Engineer: The target is a D-alanyl-D-alanine carboxypeptidase-like protein, possibly just one domain of it. Its sequence is: MTDWPSQAGVRSYFGEPGSAQATAGIVELAYPMKIAWDKKQIIKRFRCHAKVQAPIQRIFQKTLAHYGADGVAKLGLDIFGGCYNFRPMRGAKTWSMHAYGIAVDLDPENNQLKWGRDRARFAKPEYEAFWKIVEGEGALSLGRAKNYDWMHFQFARV

The starting design is an 83-residue helical minibinder: MDISELLQSNYEDMDAYLAKVAKFARERGMSKKSARVLFMYLAEQYMADLLMANEDFSGEITEEDAEEIDQSFEAFYKKLLGQ

A model of the two together, with the target as the first chain:
Amino acid sequence: MTDWPSQAGVRSYFGEPGSAQATAGIVELAYPMKIAWDKKQIIKRFRCHAKVQAPIQRIFQKTLAHYGADGVAKLGLDIFGGCYNFRPMRGAKTWSMHAYGIAVDLDPENNQLKWGRDRARFAKPEYEAFWKIVEGEGALSLGRAKNYDWMHFQFARV
Amino acid sequence: MDISELLQSNYEDMDAYLAKVAKFARERGMSKKSARVLFMYLAEQYMADLLMANEDFSGEITEEDAEEIDQSFEAFYKKLLGQ
């Protein structure tokens, strides 16, 4: 299991938020994904931090292998919300994990930020295998760790 | 303009930020349903940024707060999309 840094250590490990390294990785998706707000738009790749490209690719390869093409579509594991997102924020002392290119959001409409395990889609039992695949690469599910933001996994400990 | 440029907007002025999102949605011919999902996601990204900036945040946002936030963004995007 890869030992990714704490959130306090991400700058030291991954470099500056918004740096060239934060988008130097290209995930070639094992299955096509739909953009969450424009599901007619299909992507086959997205950018991420160079250091997390390989584990993200393996996560989606293993997800496809476990669920099959029909399964990933039925379960919304093919609905892409985002990965790299660099936003300057006045007064902020920390940066979003997305600013480092090390966080991935899936199916935000059905896994809204404030929803807990009683409501979030990805909290349901059929997603246990997906989260074990994610955690098998050392990544953290915010939903499983904190019971909010079930759309989100990241390569940093909280 | 692409989604990356939209997401890199400064949103300390929420009205200006939402006006940019509405302009983006109109230029793309986005349906009302699609624009709502985009607004909702962007609003949730803003809330996530605030949580990460506050080391003492317990993670407790009330259902009333969440409902009020959702209603505010719903009304705003309807106005901007010509509802």

What does the site look like?

Analyst: It is mostly loops, with hydrophobic target residues such as Trp37 and Leu113 among charged ones such as Arg87 and Asp105. The binder meets it mainly through helix 2. Every structure and binding outcome here is a computational prediction, not a measurement. Each round tests replacements in the binder against the reference, the best design so far.

Engineer: I need a binder at least as good as the reference. Does D49N clear that bar?

Analyst: No, it is predicted to fall short. Binder Asp49, in helix 2, forms a salt bridge with target Arg87 and rests against Met89 and Ser96. Asparagine has a similar shape but no charge, and the variant cannot be placed reliably, suggesting that the charge matters.

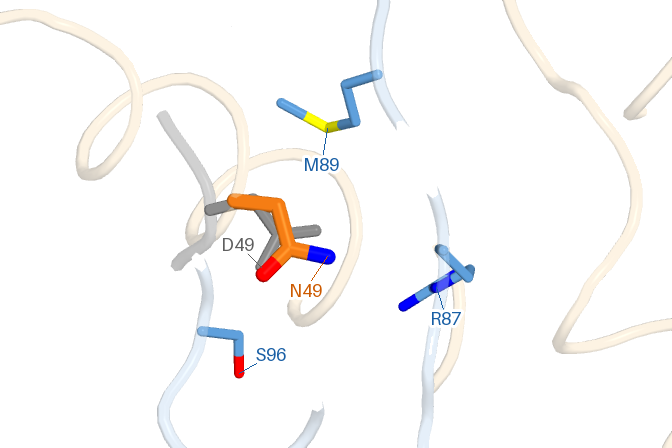
D49N near target Arg87, Met89 and Ser96, with the old side chain gray, the new one orange and target residues blue. Only one of the repeated predictions is pictured each time, with dashes for its possible hydrogen bonds; a bond that most other predictions lack is treated as absent in the text.

Engineer: Could L51Q, also in helix 2, weaken the interaction?

Analyst: Yes, it likely does. Binder Leu51 only grazes target Leu113 and Tyr148, yet with glutamine the modelled complex becomes uncertain. A polar amide may suit that hydrophobic neighborhood poorly.

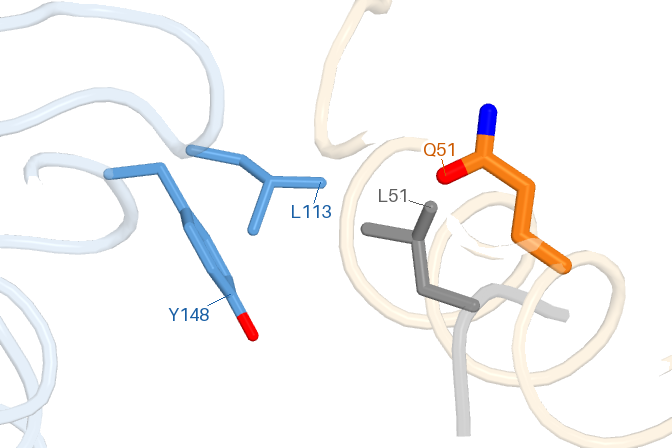
L51Q beside target Leu113 and Tyr148.

Engineer: Does the E12T variant bind more tightly than the reference?

Analyst: No, predicted binding is essentially unchanged. Binder Glu12, in helix 1, skims target Arg90 and Gly91, while threonine makes no lasting contact. A few contacts shift elsewhere, but this glutamate seems dispensable. The starting design remains the reference.

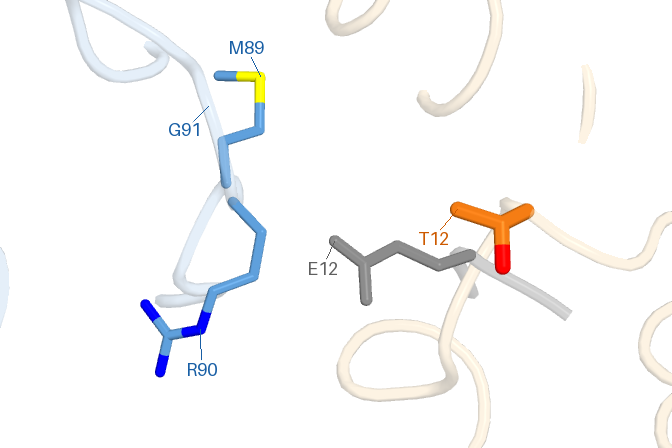
E12T with target Met89, Arg90 and Gly91.

Engineer: Do Q8V and E44D together help or hurt?

Analyst: They help greatly in the prediction, and both enter the reference. In helix 1, binder Gln8 lies against target Phe86, a contact valine gives up. In helix 2, Asp44 keeps the glutamate's contact with target Leu113 and its hydrogen bond to that backbone, but leaves Gln112. Binder Ala48 also reaches Leu113, while Met47 loses it. The shorter acid may seat the helix better, though neither replacement can be credited alone.

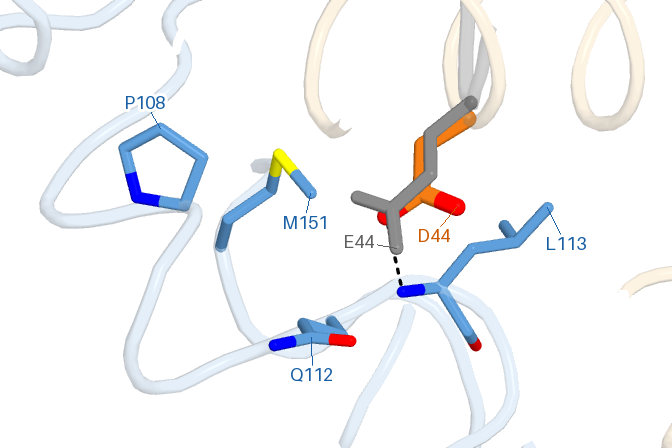
E44D among target Pro108, Gln112, Leu113 and Met151.

Engineer: Are V37I and F57Y tolerated together without loss of affinity?

Analyst: No, predicted affinity drops. Binder position 37, in helix 2, still contacts target Trp37 and Glu109, and loop position 57 still meets target Tyr148. The added methyl or hydroxyl might fit awkwardly, but these retained contacts don't reveal which is responsible.

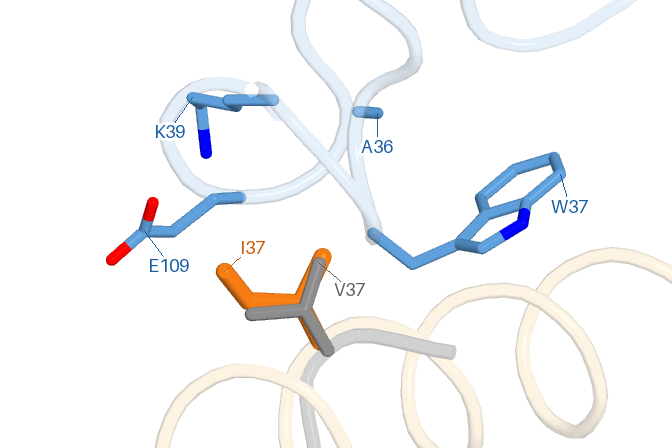
V37I near target Ala36, Trp37, Lys39 and Glu109.

Engineer: Claim: the S34G variant is a better binder than the reference. Agree or disagree?

Analyst: Disagree; it is predicted to be about equal, so serine stays. In this reference, binder Ser34 in helix 2 only brushes target Trp37, and glycine does the same. Removing the side chain apparently costs little.

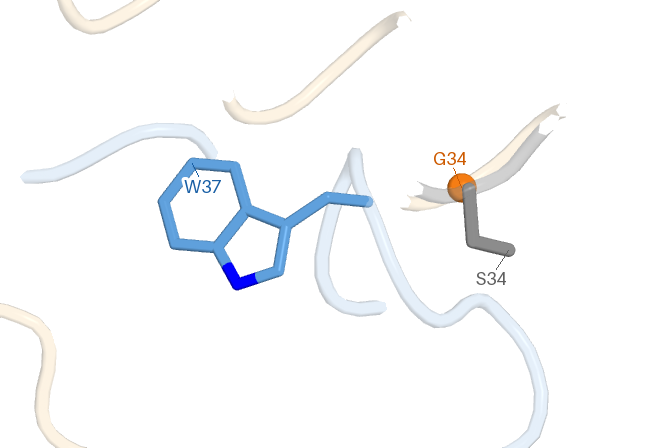
S34G beside target Trp37.

Engineer: Does V37A at least match the reference?

Analyst: No, it falls far short in the prediction. Binder Val37 sits against target Trp37 and Glu109, and with alanine no dependable binding arrangement emerges. Losing two methyl groups probably leaves a gap beside the tryptophan's broad ring.

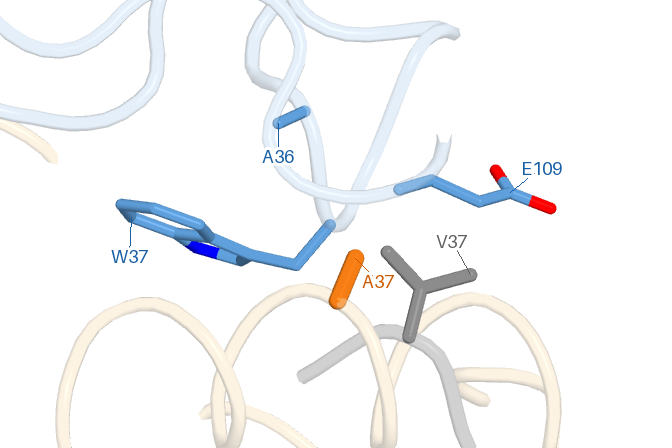
V37A with target Ala36, Trp37 and Glu109.

Engineer: Could I3G weaken binding?

Analyst: Yes, it is expected to. Binder Ile3, early in helix 1, leans on target Trp37. Glycine loses that contact, although binder Tyr11 gains one with target Met89. The cost could come from reduced hydrophobic cover or from glycine loosening the helix.

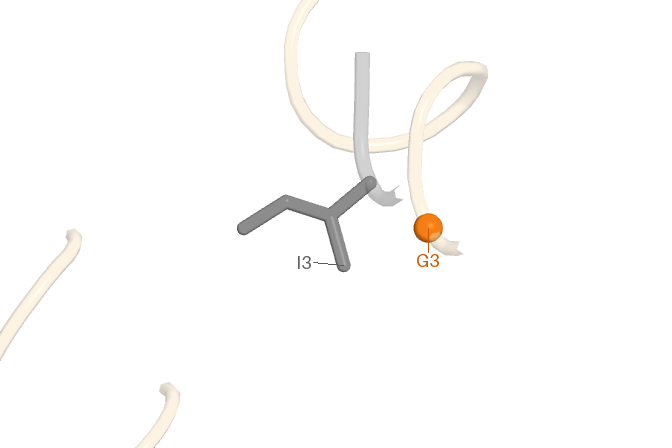
I3G, with the old binder overlaid on the new pose and no target residue close enough to draw.

Engineer: Does L42N make binding tighter?

Analyst: Yes, binding is predicted to tighten, and this becomes the reference. Neither leucine nor asparagine at this helix 2 position holds a contact with the target, so the effect looks indirect. Binder Asp13 gains a salt bridge with target Arg90, and binder Met47 regains target Leu113. Meanwhile, binder Ile3, Leu7 and Val37 lose target Trp37, Asn85 and Glu109, respectively. The helices may settle differently.

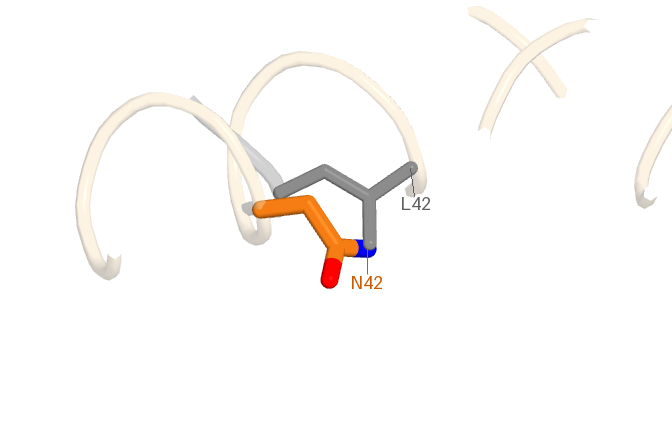
L42N, with no target residue near enough to be shown.

Engineer: Does M52E help or hurt?

Analyst: It hurts predicted binding. Binder Met52, in helix 2, lies against target Gln7, whereas glutamate only skirts target Leu142 and Tyr148. The salt bridge between binder Asp13 and target Arg90 also disappears. A charge seems a poor substitute for methionine's flexible, nonpolar surface here.

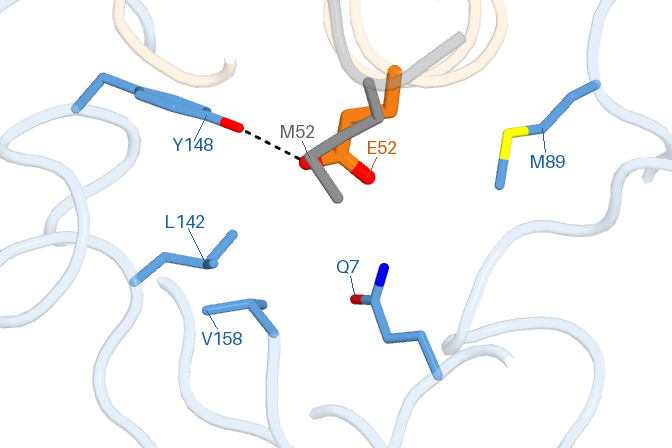
M52E with target Gln7, Met89, Leu142, Tyr148 and Val158.

Engineer: Is M47L tolerated without loss of affinity?

Analyst: Yes, and predicted affinity even improves greatly, so it joins the reference. Both side chains contact target Leu113 from helix 2. With leucine, binder Ala48 also meets Leu113, and binder Asp44 reaches target Met151. The compact, branched side chain plausibly lets this whole stretch of helix fit more snugly.

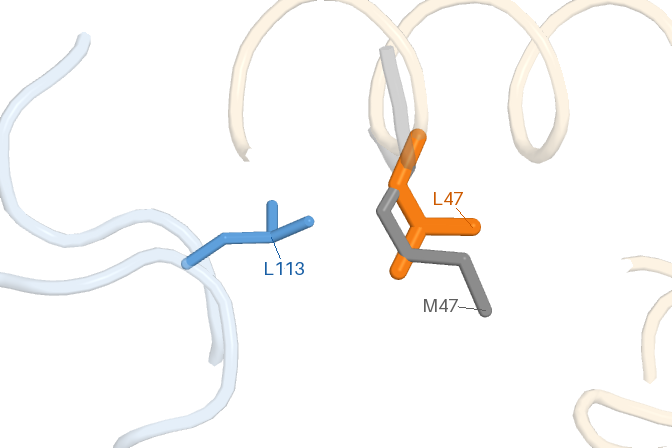
M47L next to target Leu113.

Engineer: Claim: S34I makes a better binder. Do you agree?

Analyst: I disagree; it is predicted to bind far worse. Binder Ser34 now hydrogen-bonds to the backbone of target Trp37, and the isoleucine variant finds no convincing placement. Isoleucine cannot make that bond, but glycine was tolerated in an earlier reference, so crowding may be the larger problem.

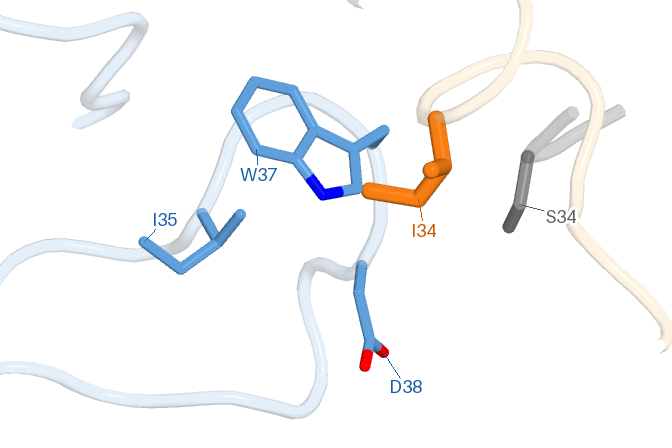
S34I overlaid on the earlier design's pose, near target Ile35, Trp37 and Asp38.

Engineer: Is the D49P variant at least as good as the reference?

Analyst: No, the prediction puts it far below. Binder Asp49 pairs with target Arg87 and now also hydrogen-bonds to target Ser96. With proline, the complex has no reliable model. Like asparagine, proline removes the charge, and it probably distorts helix 2 as well because it lacks a backbone NH.

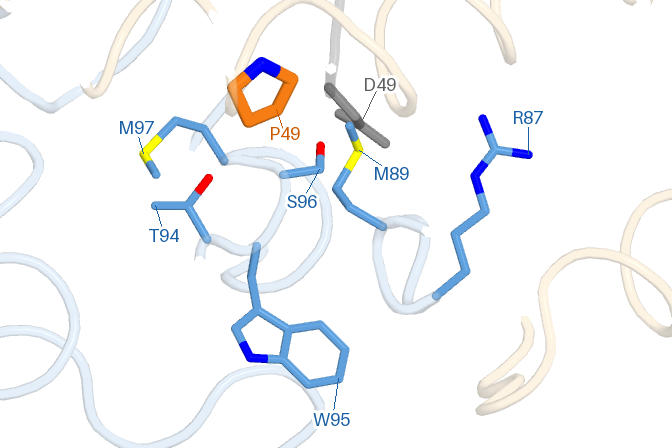
D49P with target Arg87, Met89, Thr94, Trp95, Ser96 and Met97.

Engineer: Could Y17F with E60N weaken the interaction?

Analyst: Yes, they likely weaken it severely. Binder Tyr17, in helix 1, rests on target Arg87 and hydrogen-bonds to it, while binder Glu60, in a loop, has no regular partner on the target. The variant's position is uncertain. Losing the tyrosine hydroxyl is a plausible cause, but the pair leaves that unproven.

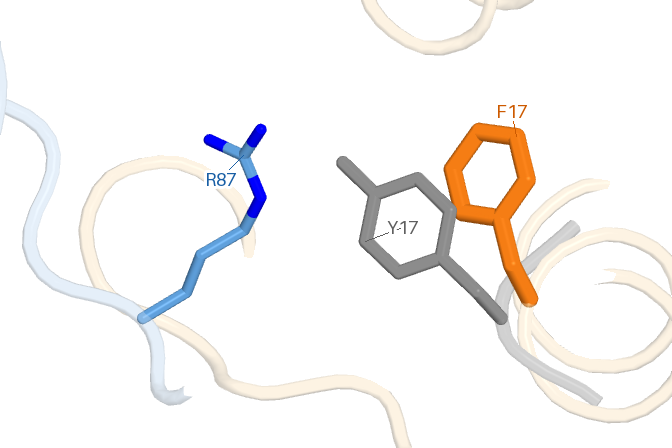
Y17F overlaid on the earlier design's pose, beside target Arg87.

Engineer: Does Y41F bind more tightly than the reference?

Analyst: No, predicted binding is much weaker. Binder Tyr41, in helix 2, nestles among target Trp37, Gly81, Pro108 and Met151 and hydrogen-bonds to Asp105. Phenylalanine removes only the hydroxyl, yet no trustworthy complex results. The ring alone would probably leave the target's carboxylate covered without its partner.

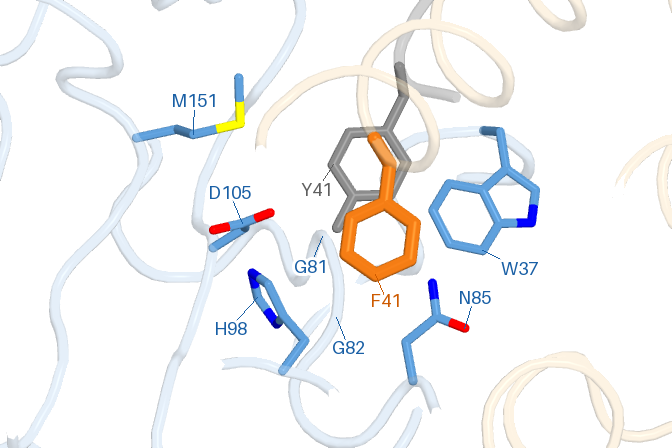
Y41F amid target Trp37, Gly81, Gly82, Asn85, His98, Asp105 and Met151.

Engineer: Do L38F and S58G help or hurt?

Analyst: Neither, by prediction, so they are not kept. At binder position 38 in helix 2, phenylalanine lies against target Trp37 as leucine does. Loop position 58 has no consistent target contact with serine or glycine. There seems to be room for a ring at 38, without an evident benefit.

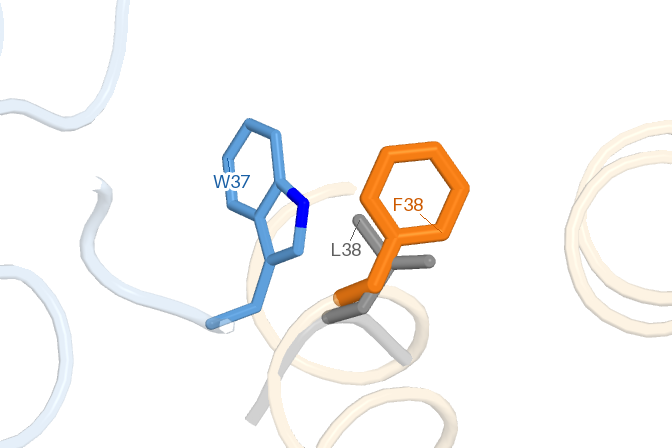
L38F against target Trp37.

Engineer: Is S34V tolerated without losing affinity?

Analyst: No, predicted affinity falls sharply. Valine cannot reproduce binder Ser34's hydrogen bond to the target Trp37 backbone, and the binding arrangement becomes doubtful. Like isoleucine, it branches right beside the main chain. Together with the glycine result, this suggests that the position needs something small.

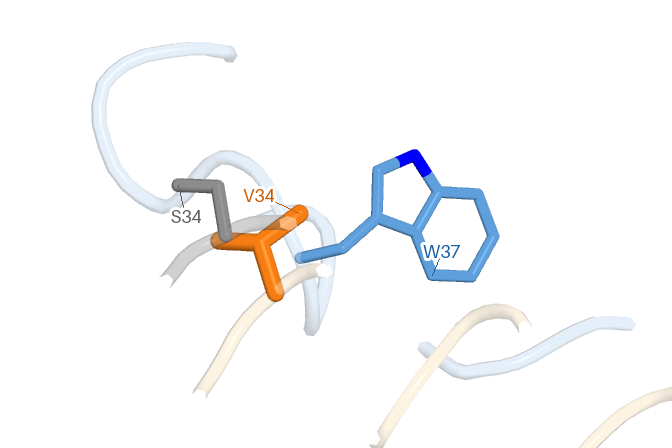
S34V overlaid on the earlier design's pose, next to target Trp37.

Engineer: Claim: Y46W with D49P beats the reference. Agree or disagree?

Analyst: Disagree; predicted binding is far worse, with no credible placement on the target. In helix 2, binder Tyr46 has only a glancing contact with target Met89, while Asp49 engages target Arg87 and Ser96. D49P alone already causes a large loss, so we learn only that tryptophan does not rescue it.

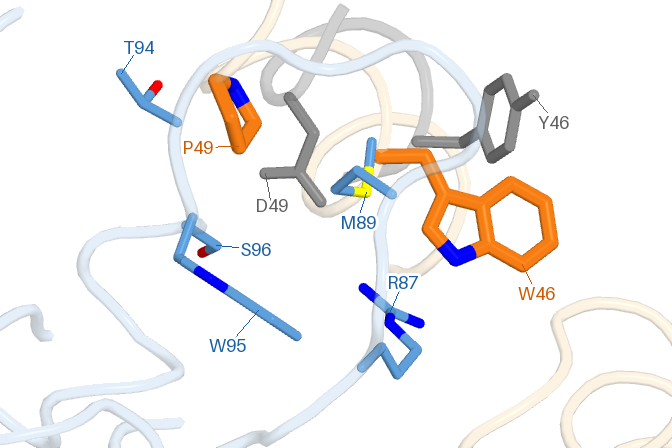
D49P and Y46W with target Arg87, Met89, Thr94, Trp95 and Ser96.

Engineer: Which design is best overall?

Analyst: The one carrying Q8V, E44D, L42N and M47L. It is predicted to bind far better than the start, with a confidently modelled interface. Its sequence is: MDISELLVSNYEDMDAYLAKVAKFARERGMSKKSARVLFMYNADQYLADLLMANEDFSGEITEEDAEEIDQSFEAFYKKLLGQ

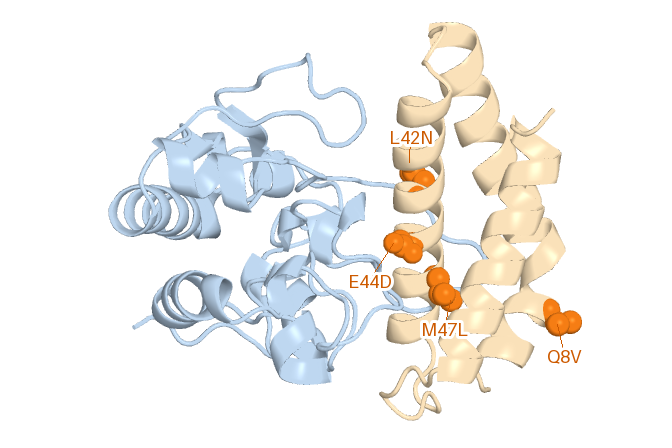
The whole final complex, with the target pale blue, the binder pale orange and side chains that differ from the start as orange spheres.

Engineer: So what does this target want from a binder?

Analyst: The predictions favor a helix 2 with two polar anchors: the hydroxyl of Tyr41 for target Asp105, and the charge of Asp49 for target Arg87. Around target Trp37, they favor valine at binder position 37, a hydrophobic residue at 38 and a small one at 34. Target Leu113 suits binder Leu47, with Asp44 bonding to its backbone, although that aspartate's benefit is seen only alongside Val8. Binder Leu51 and Met52 are best left nonpolar, and Asn42 appears to help indirectly.

Beyond that helix, the model pairs binder Tyr17 with target Arg87, binder Asp13 with target Arg90, and binder Asp70 with target Lys114, though none is tested alone. The predictions argue against removing the anchors' hydroxyl or charge, putting proline at 49 or branched side chains at 34, and shrinking Val37 or Ile3.